The target is an acyl carrier protein from the Bacteroidota/Chlorobiota group: MSTIINRDSLLELLSTRLQLLEIEKGDVDTEQSLFEQGILDSLSFLEFAVEIEGKYDIELDFSELEPTEFNSIEKLSKIIENAN

The starting binder is a nanobody, numbered sequentially along its chain: DVQLVESGGGLVQPGGSLRLSCAASGRTFSDGLVGWFRQAPGKAREFVVAIDGDGRTVDAVSLEGRFTISRDNAKNTVYLQINSLRPEDTAVYYCASLTADYDDDEDGYTLEIYWGQGTLVTVSS

This is the structural model for those sequences.
Amino acid sequence: MSTIINRDSLLELLSTRLQLLEIEKGDVDTEQSLFEQGILDSLSFLEFAVEIEGKYDIELDFSELEPTEFNSIEKLSKIIENAN
Amino acid sequence: DVQLVESGGGLVQPGGSLRLSCAASGRTFSDGLVGWFRQAPGKAREFVVAIDGDGRTVDAVSLEGRFTISRDNAKNTVYLQINSLRPEDTAVYYCASLTADYDDDEDGYTLEIYWGQGTLVTVSS
Repeated sequence: MSTIINRDSLLELLSTRLQLLEIEKGDVDTEQSLFEQGILDSLSFLEFAVEIEGKYDIELDFSELEPTEFNSIEKLSKIIENAN
Repeated sequence: DVQLVESGGGLVQPGGSLRLSCAASGRTFSDGLVGWFRQAPGKAREFVVAIDGDGRTVDAVSLEGRFTISRDNAKNTVYLQINSLRPEDTAVYYCASLTADYDDDEDGYTLEIYWGQGTLVTVSS
């Protein structure tokens, strides 16, 4: 499924941050909030969002996204799929 | 809840500069993260730049460093300096307060965005 490809790509975008946090890619729960896992905070989420927009050549519409719609790898991969 | 009021928008010529202000009243910014976003008619509301309480900044790569955010904690105000203005910068500019909150009912942390009312910037020759 295309979701698997986007999950791997999103995990790769996080790789530098995961290394700093000493978290293995395989230990990331793709369905749990990245905030709950301690992987992102508000600032680093915006950094990640900018990286996503650049990598996938998309524009995220922050006026239409509910907070819970982009807080996990799985949810972000769905948004990227729908934008492509 | 925080109340955000943007000001400083207006009509400017291409190549000009403009300084926008975002003043907060009521409760202060909860985690100190304030962002600027913009929305042109019929377009997505896109991220421009943000600053946290420690002065760390993140900006959108597509804006080529023309946008500079700064913070005056004594006035509880954040500024956006826009230089080398282009017609494609025409948009309503929104200030926003961003916090990550734990919500027991939602089973985890969520990102909350509190929007201001916006200020219009028009770049036209």

The site is largely helical. Target Phe35, Ser42, Leu43, Phe45 and Leu46 face the binder's CDR loops, while the nanobody framework meets target Phe62. Every structure and binding effect here is computed, not measured in a laboratory.

## Thr99 in CDR3

Imagine changing only threonine 99 to leucine: how would affinity compare? It is predicted to be far lower. Threonine only grazes target Ser42, yet with leucine no reliable complex emerges. That faint contact does not explain the loss.

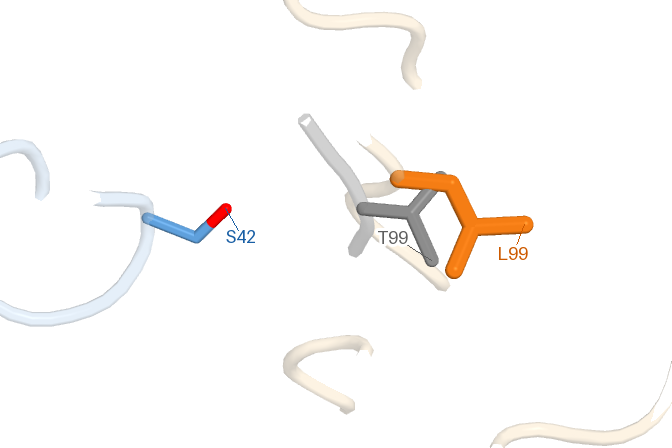
Threonine 99 to leucine beside target Ser42, with the old side chain gray, the new one orange and target residues blue. The close-ups each come from a single predicted structure, whose polar contacts are dashed; the description keeps to bonds found in a majority of the models.

## Leu33 in CDR1

Is leucine 33 to tryptophan a predicted improvement? No, a large step backward. Leucine rests against target Ser42 and Leu43, while the variant has no dependable placement. The double ring is probably too bulky here.

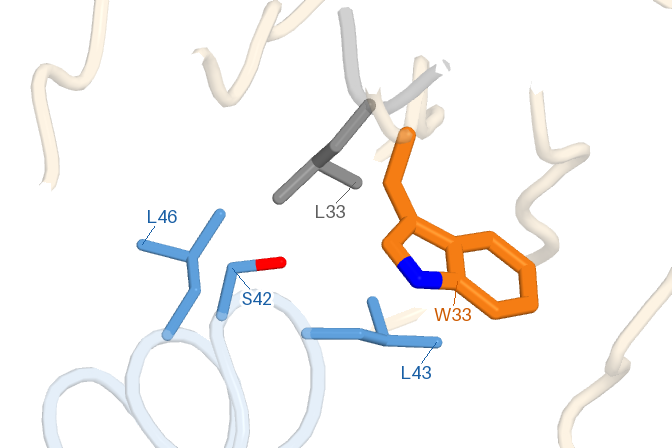
Leucine 33 to tryptophan, with target Ser42, Leu43 and Leu46.

## Leu111 in CDR3

Will leucine 111 to phenylalanine bind worse? Yes, the prediction is worse. The ring keeps leucine's contacts with target Phe35, Ser42 and Phe45 and adds Pro67. But binder Tyr109 loses its backbone hydrogen bond to target Ser33, and binder Thr110 leaves target Thr68, suggesting that the extra bulk displaces the loop.

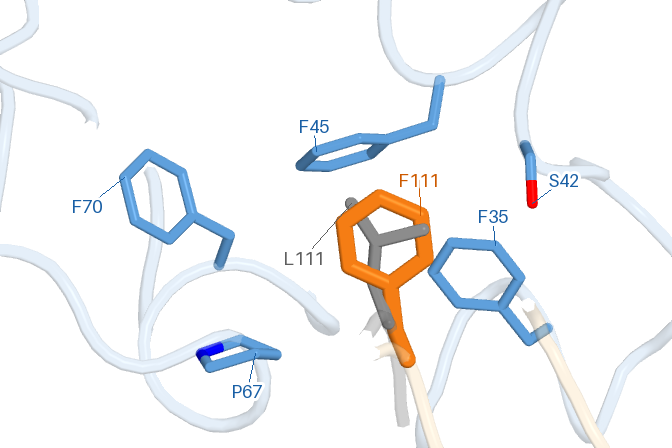
Leucine 111 to phenylalanine, with target Phe35, Ser42, Phe45, Pro67 and Phe70.

## Ala100 in CDR3

What does alanine 100 to valine do to affinity? Predicted affinity rises, making this the running best. Valine still touches target Phe35 and also reaches Asp41, while the backbone hydrogen bond to target Ser42 passes from binder position 100 to Leu98. A slightly larger nonpolar group may fit the aromatic ring more snugly.

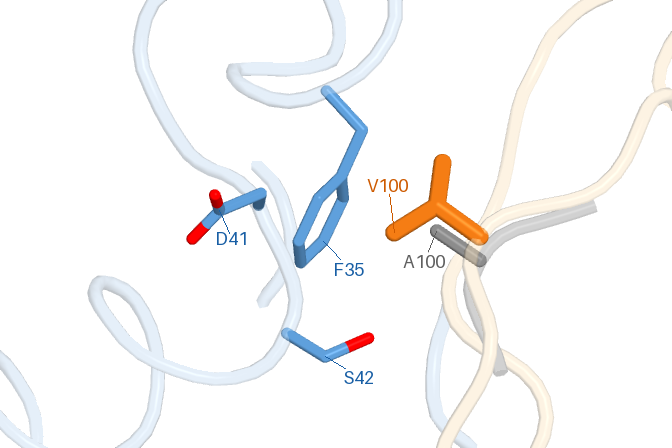
Alanine 100 to valine, with target Phe35, Asp41 and Ser42.

## Tyr109 in CDR3

Does tyrosine 109 to proline improve on that? Yes, it is a predicted improvement, and it carries forward. Proline keeps the backbone hydrogen bond to target Ser33 and still lies against Glu36, but trades a backbone bond to Glu36 for one to Asn71. Binder Asp107 also engages target Thr68 and Asn71. Proline's rigidity may favor this loop shape.

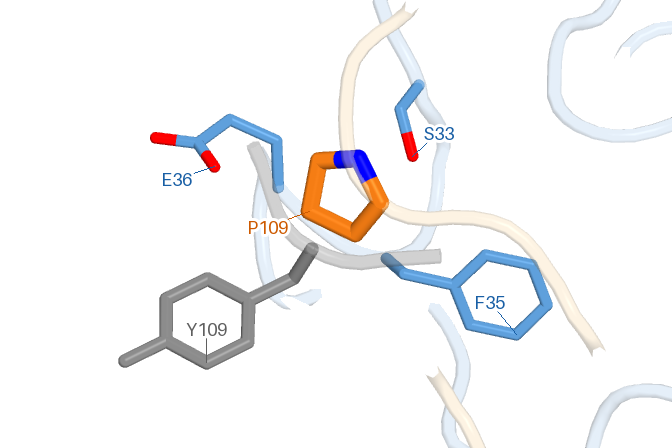
Tyrosine 109 to proline, with target Ser33, Phe35 and Glu36.

## Leu98 in CDR3

Is leucine 98 to arginine expected to bind worse? Yes, far worse. Leucine sits against target Leu46, whereas the arginine variant finds no convincing fit. A long, charged side chain probably suits this greasy spot poorly.

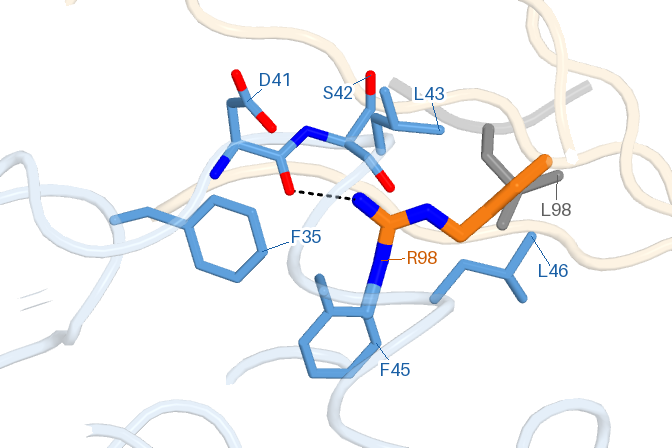
Leucine 98 to arginine, with target Phe35, Asp41, Ser42, Leu43, Phe45 and Leu46.

## Ala50 in CDR2

Suppose alanine 50 becomes tryptophan: how does affinity compare? It is computed to be much lower. Alanine just brushes target Leu46, and with tryptophan the complex becomes uncertain. A light contact need not mean there is room to grow.

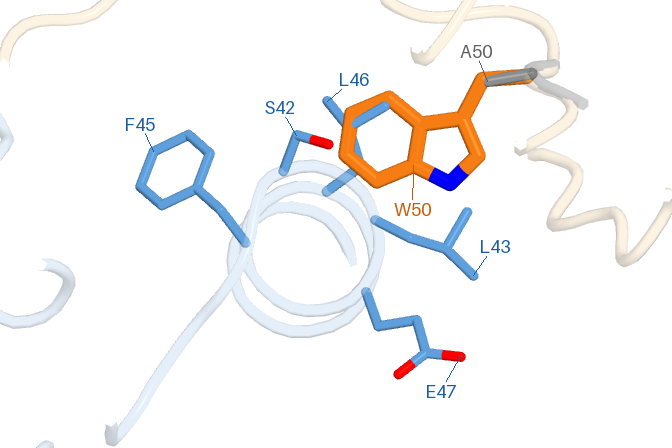
Alanine 50 to tryptophan, laid onto the earlier design's pose, with target Ser42, Leu43, Phe45, Leu46 and Glu47.

## Val100 in CDR3

Is valine 100 to histidine a step forward? No, a large predicted step back. Histidine still touches target Phe35 and hydrogen-bonds to the Ser42 backbone, but binder Asp107 and Pro109 lose backbone bonds to target Asn71 and Ser33, respectively. The larger, polar ring seems to unsettle the loop.

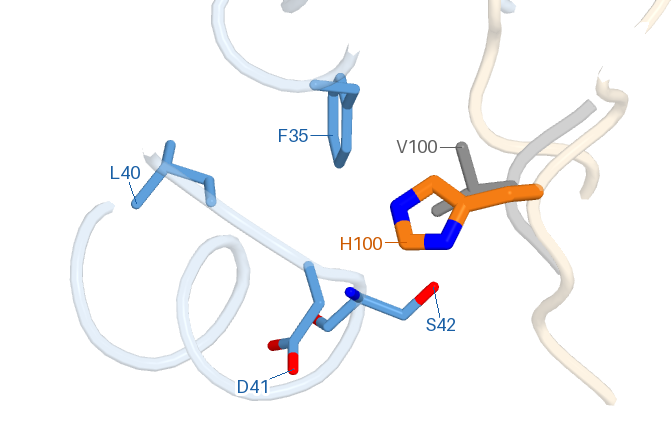
Valine 100 to histidine, with target Phe35, Leu40, Asp41 and Ser42.

## Glu112 in CDR3

Will glutamate 112 to aspartate weaken binding? No, predicted binding is about equal, and glutamate stays. The shorter side chain keeps the charge but only skims target Pro67, so glutamate's closer contact apparently matters little.

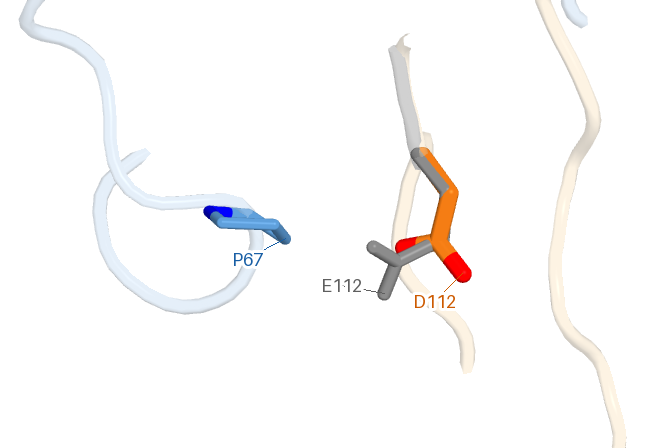
Glutamate 112 to aspartate, with target Pro67.

## Val100 again

How would valine 100 to proline compare with the running best? Expected affinity is far lower. Proline gives up target Phe35 and hardly reaches Ser42, and binder Asp107 lets go of target Thr68 and Asn71. Its constrained backbone may be a poor match for this part of the loop.

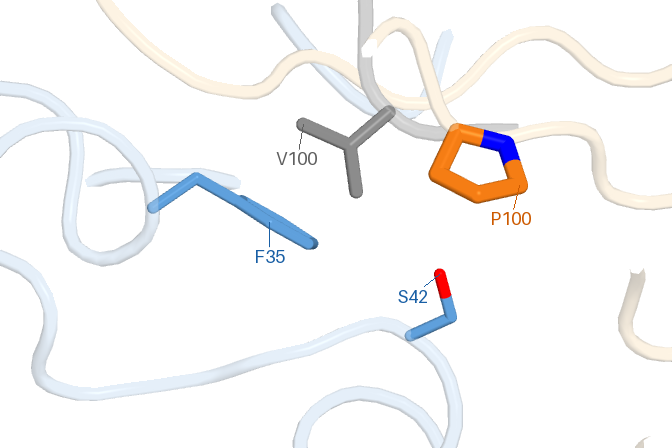
Valine 100 to proline, with target Phe35 and Ser42.

## Leu33 again

Is leucine 33 to tyrosine an improvement? No, it is modelled as much worse. Tyrosine retains target Ser42 and Leu43 and adds a hydrogen bond to Asp41, but binder Val58 loses target Leu46 and binder Val100 loses target Ser42. As with tryptophan, crowding is the likely cost.

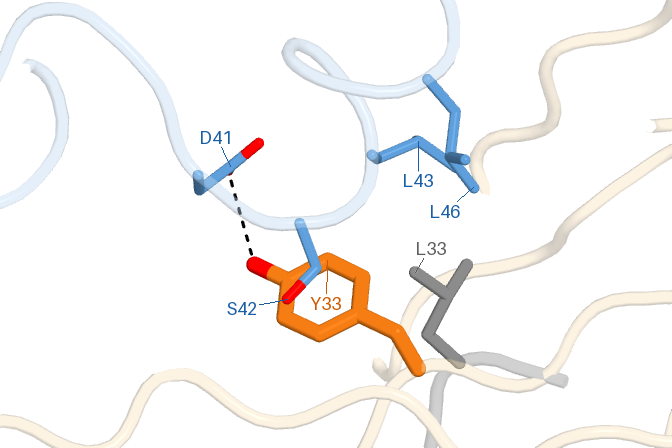
Leucine 33 to tyrosine, with target Asp41, Ser42, Leu43 and Leu46.

## Ile113 in CDR3

Does isoleucine 113 to alanine bind worse? Yes, by prediction. Isoleucine leans on target Phe62, while alanine makes no lasting contact. Binder Leu98 and Leu111 also lose target Leu46 and Phe70, respectively, so isoleucine may support the surrounding hydrophobic cluster.

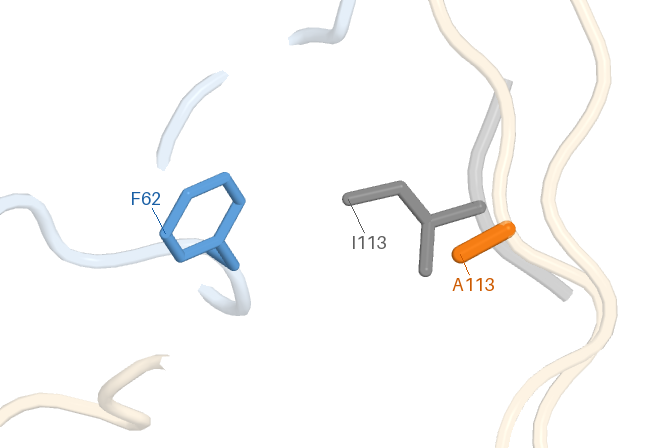
Isoleucine 113 to alanine, with target Phe62.

## Back to Leu33

Picture leucine 33 to valine: where does affinity go? Predicted affinity is higher, and this variant becomes the running best. Valine keeps target Ser42 and Leu43. Binder Asp52 replaces Arg56 against target Leu43, and binder Leu98 regains its backbone bond to target Ser42. The compact side chain plausibly lets the surfaces settle together where aromatics crowd them.

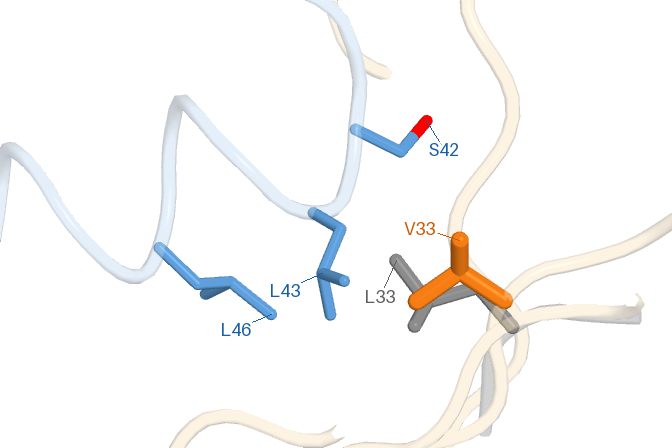
Leucine 33 to valine, with target Ser42, Leu43 and Leu46.

## Thr110 in CDR3

Is threonine 110 to valine a predicted gain? No, the two are roughly equal, so threonine stays. The similarly shaped valine keeps target Pro67 and Thr68 and adds Asn71. The hydroxyl seems dispensable.

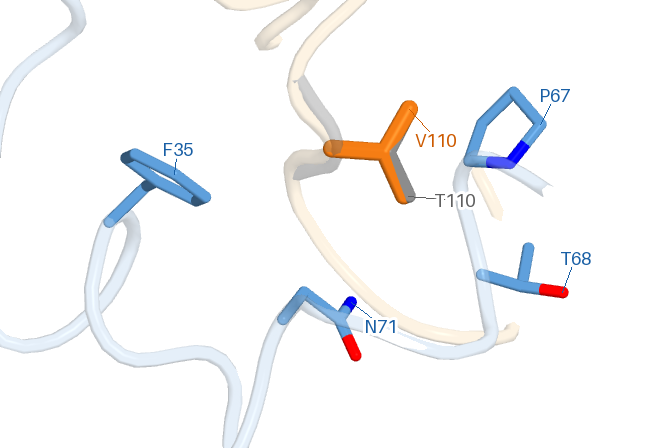
Threonine 110 to valine, with target Phe35, Pro67, Thr68 and Asn71.

## Asp101 in CDR3

Would aspartate 101 to glutamate bind less well? No, about equally in the prediction, and the mutation is not kept. The charge is unchanged, and neither residue holds a consistent contact with the target.

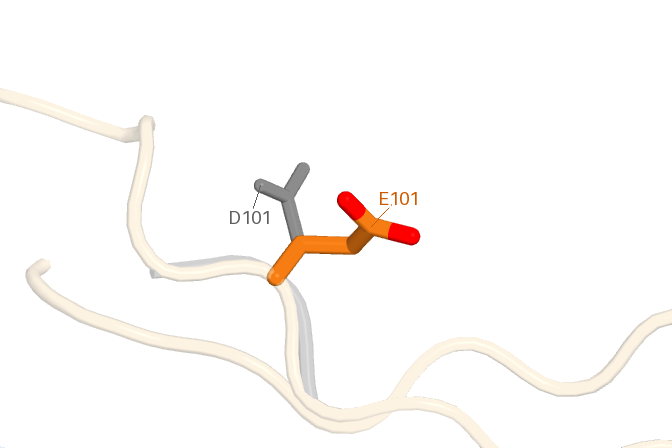
Aspartate 101 to glutamate, with no target residue close enough to draw.

## Arg56 in CDR2

If only arginine 56 changes to tryptophan, how does affinity compare? Computed affinity is lower. Both side chains merely graze target Leu43, so the contacts leave the drop unexplained.

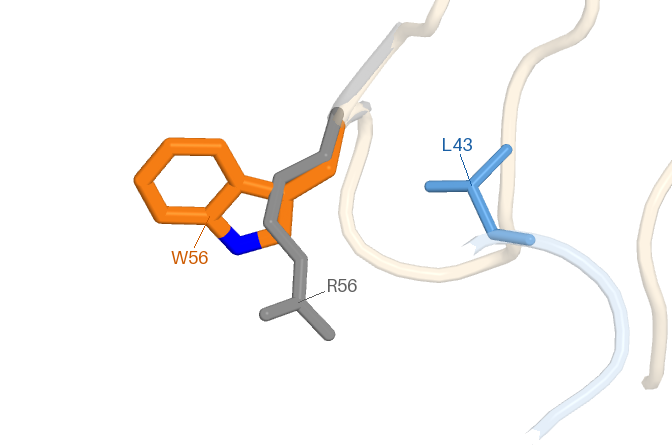
Arginine 56 to tryptophan, with target Leu43.

## Leu98 again

Does leucine 98 to phenylalanine improve the design? No, it is a predicted step backward. The ring still meets target Leu46 but loses the backbone bond to Ser42, and binder Arg45 and Phe47 both lose their hold on target Phe62. Alongside arginine, this suggests that size matters here as well as hydrophobicity.

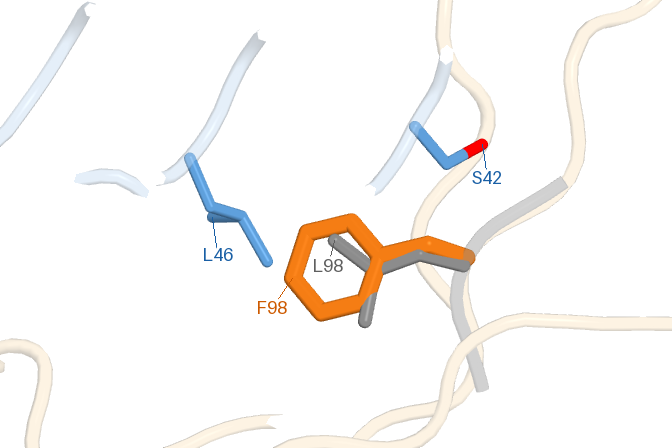
Leucine 98 to phenylalanine, with target Ser42 and Leu46.

## Back to Val100

Will valine 100 to serine bind worse? Yes, it is expected to. Serine gains a backbone bond to target Ser42 but abandons Phe35. Binder Asp107 loses target Thr68, Asn71 and its salt bridge with Lys75. A small polar residue apparently cannot replace valine's nonpolar contact.

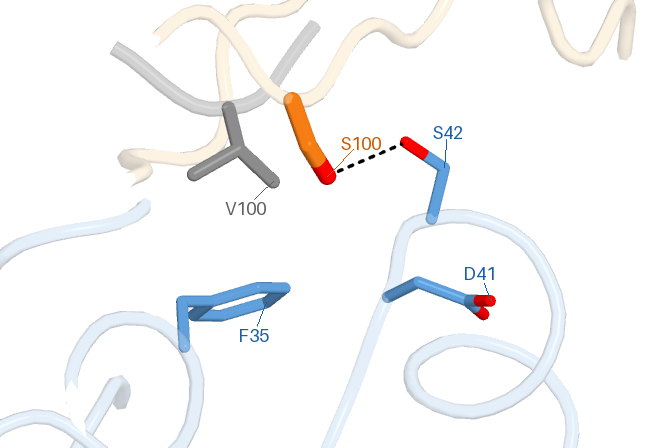
Valine 100 to serine, with target Phe35, Asp41 and Ser42.

## What this target wants

The best design combines alanine 100 to valine, tyrosine 109 to proline and leucine 33 to valine. It is predicted to bind far better than the start, with a confidently modelled interface.

Its sequence is: DVQLVESGGGLVQPGGSLRLSCAASGRTFSDGVVGWFRQAPGKAREFVVAIDGDGRTVDAVSLEGRFTISRDNAKNTVYLQINSLRPEDTAVYYCASLTVDYDDDEDGPTLEIYWGQGTLVTVSS

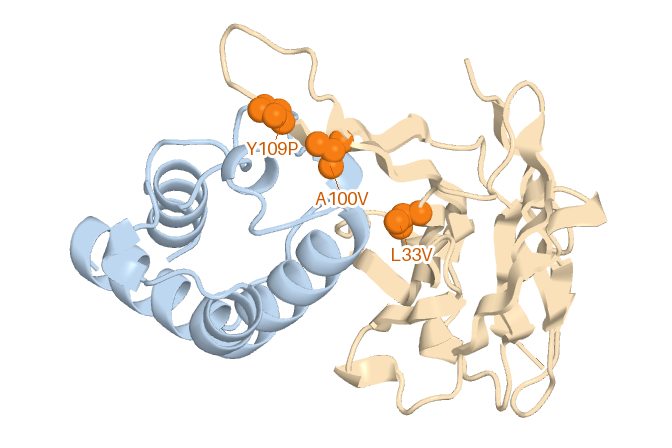
The final complex, with the target pale blue, the binder pale orange and side chains that differ from the start as orange spheres.

The predictions favor modest aliphatic side chains against the target's hydrophobic face: binder Val33 at target Ser42 and Leu43, Leu98 at Leu46, Val100 at Phe35, and Leu111 among Phe35, Phe45 and Phe70. They also favor keeping binder Ile113 over alanine.

At the edge, they favor binder Pro109, whose backbone bonds to target Ser33 and Asn71, with binder Asp107 nearby pairing with target Lys75. Framework Phe37, Phe47 and Trp115 and the Arg45 backbone hold target Phe62, though these were never varied. Binder positions 101, 110 and 112 tolerate conservative swaps.

The predictions disfavor the aromatics tried at binder positions 33, 50, 56, 98 and 111, arginine at 98, leucine at 99, and histidine, proline or serine at 100. Above all, they favor a fit that preserves neighboring contacts over one that simply adds bulk or a new hydrogen bond.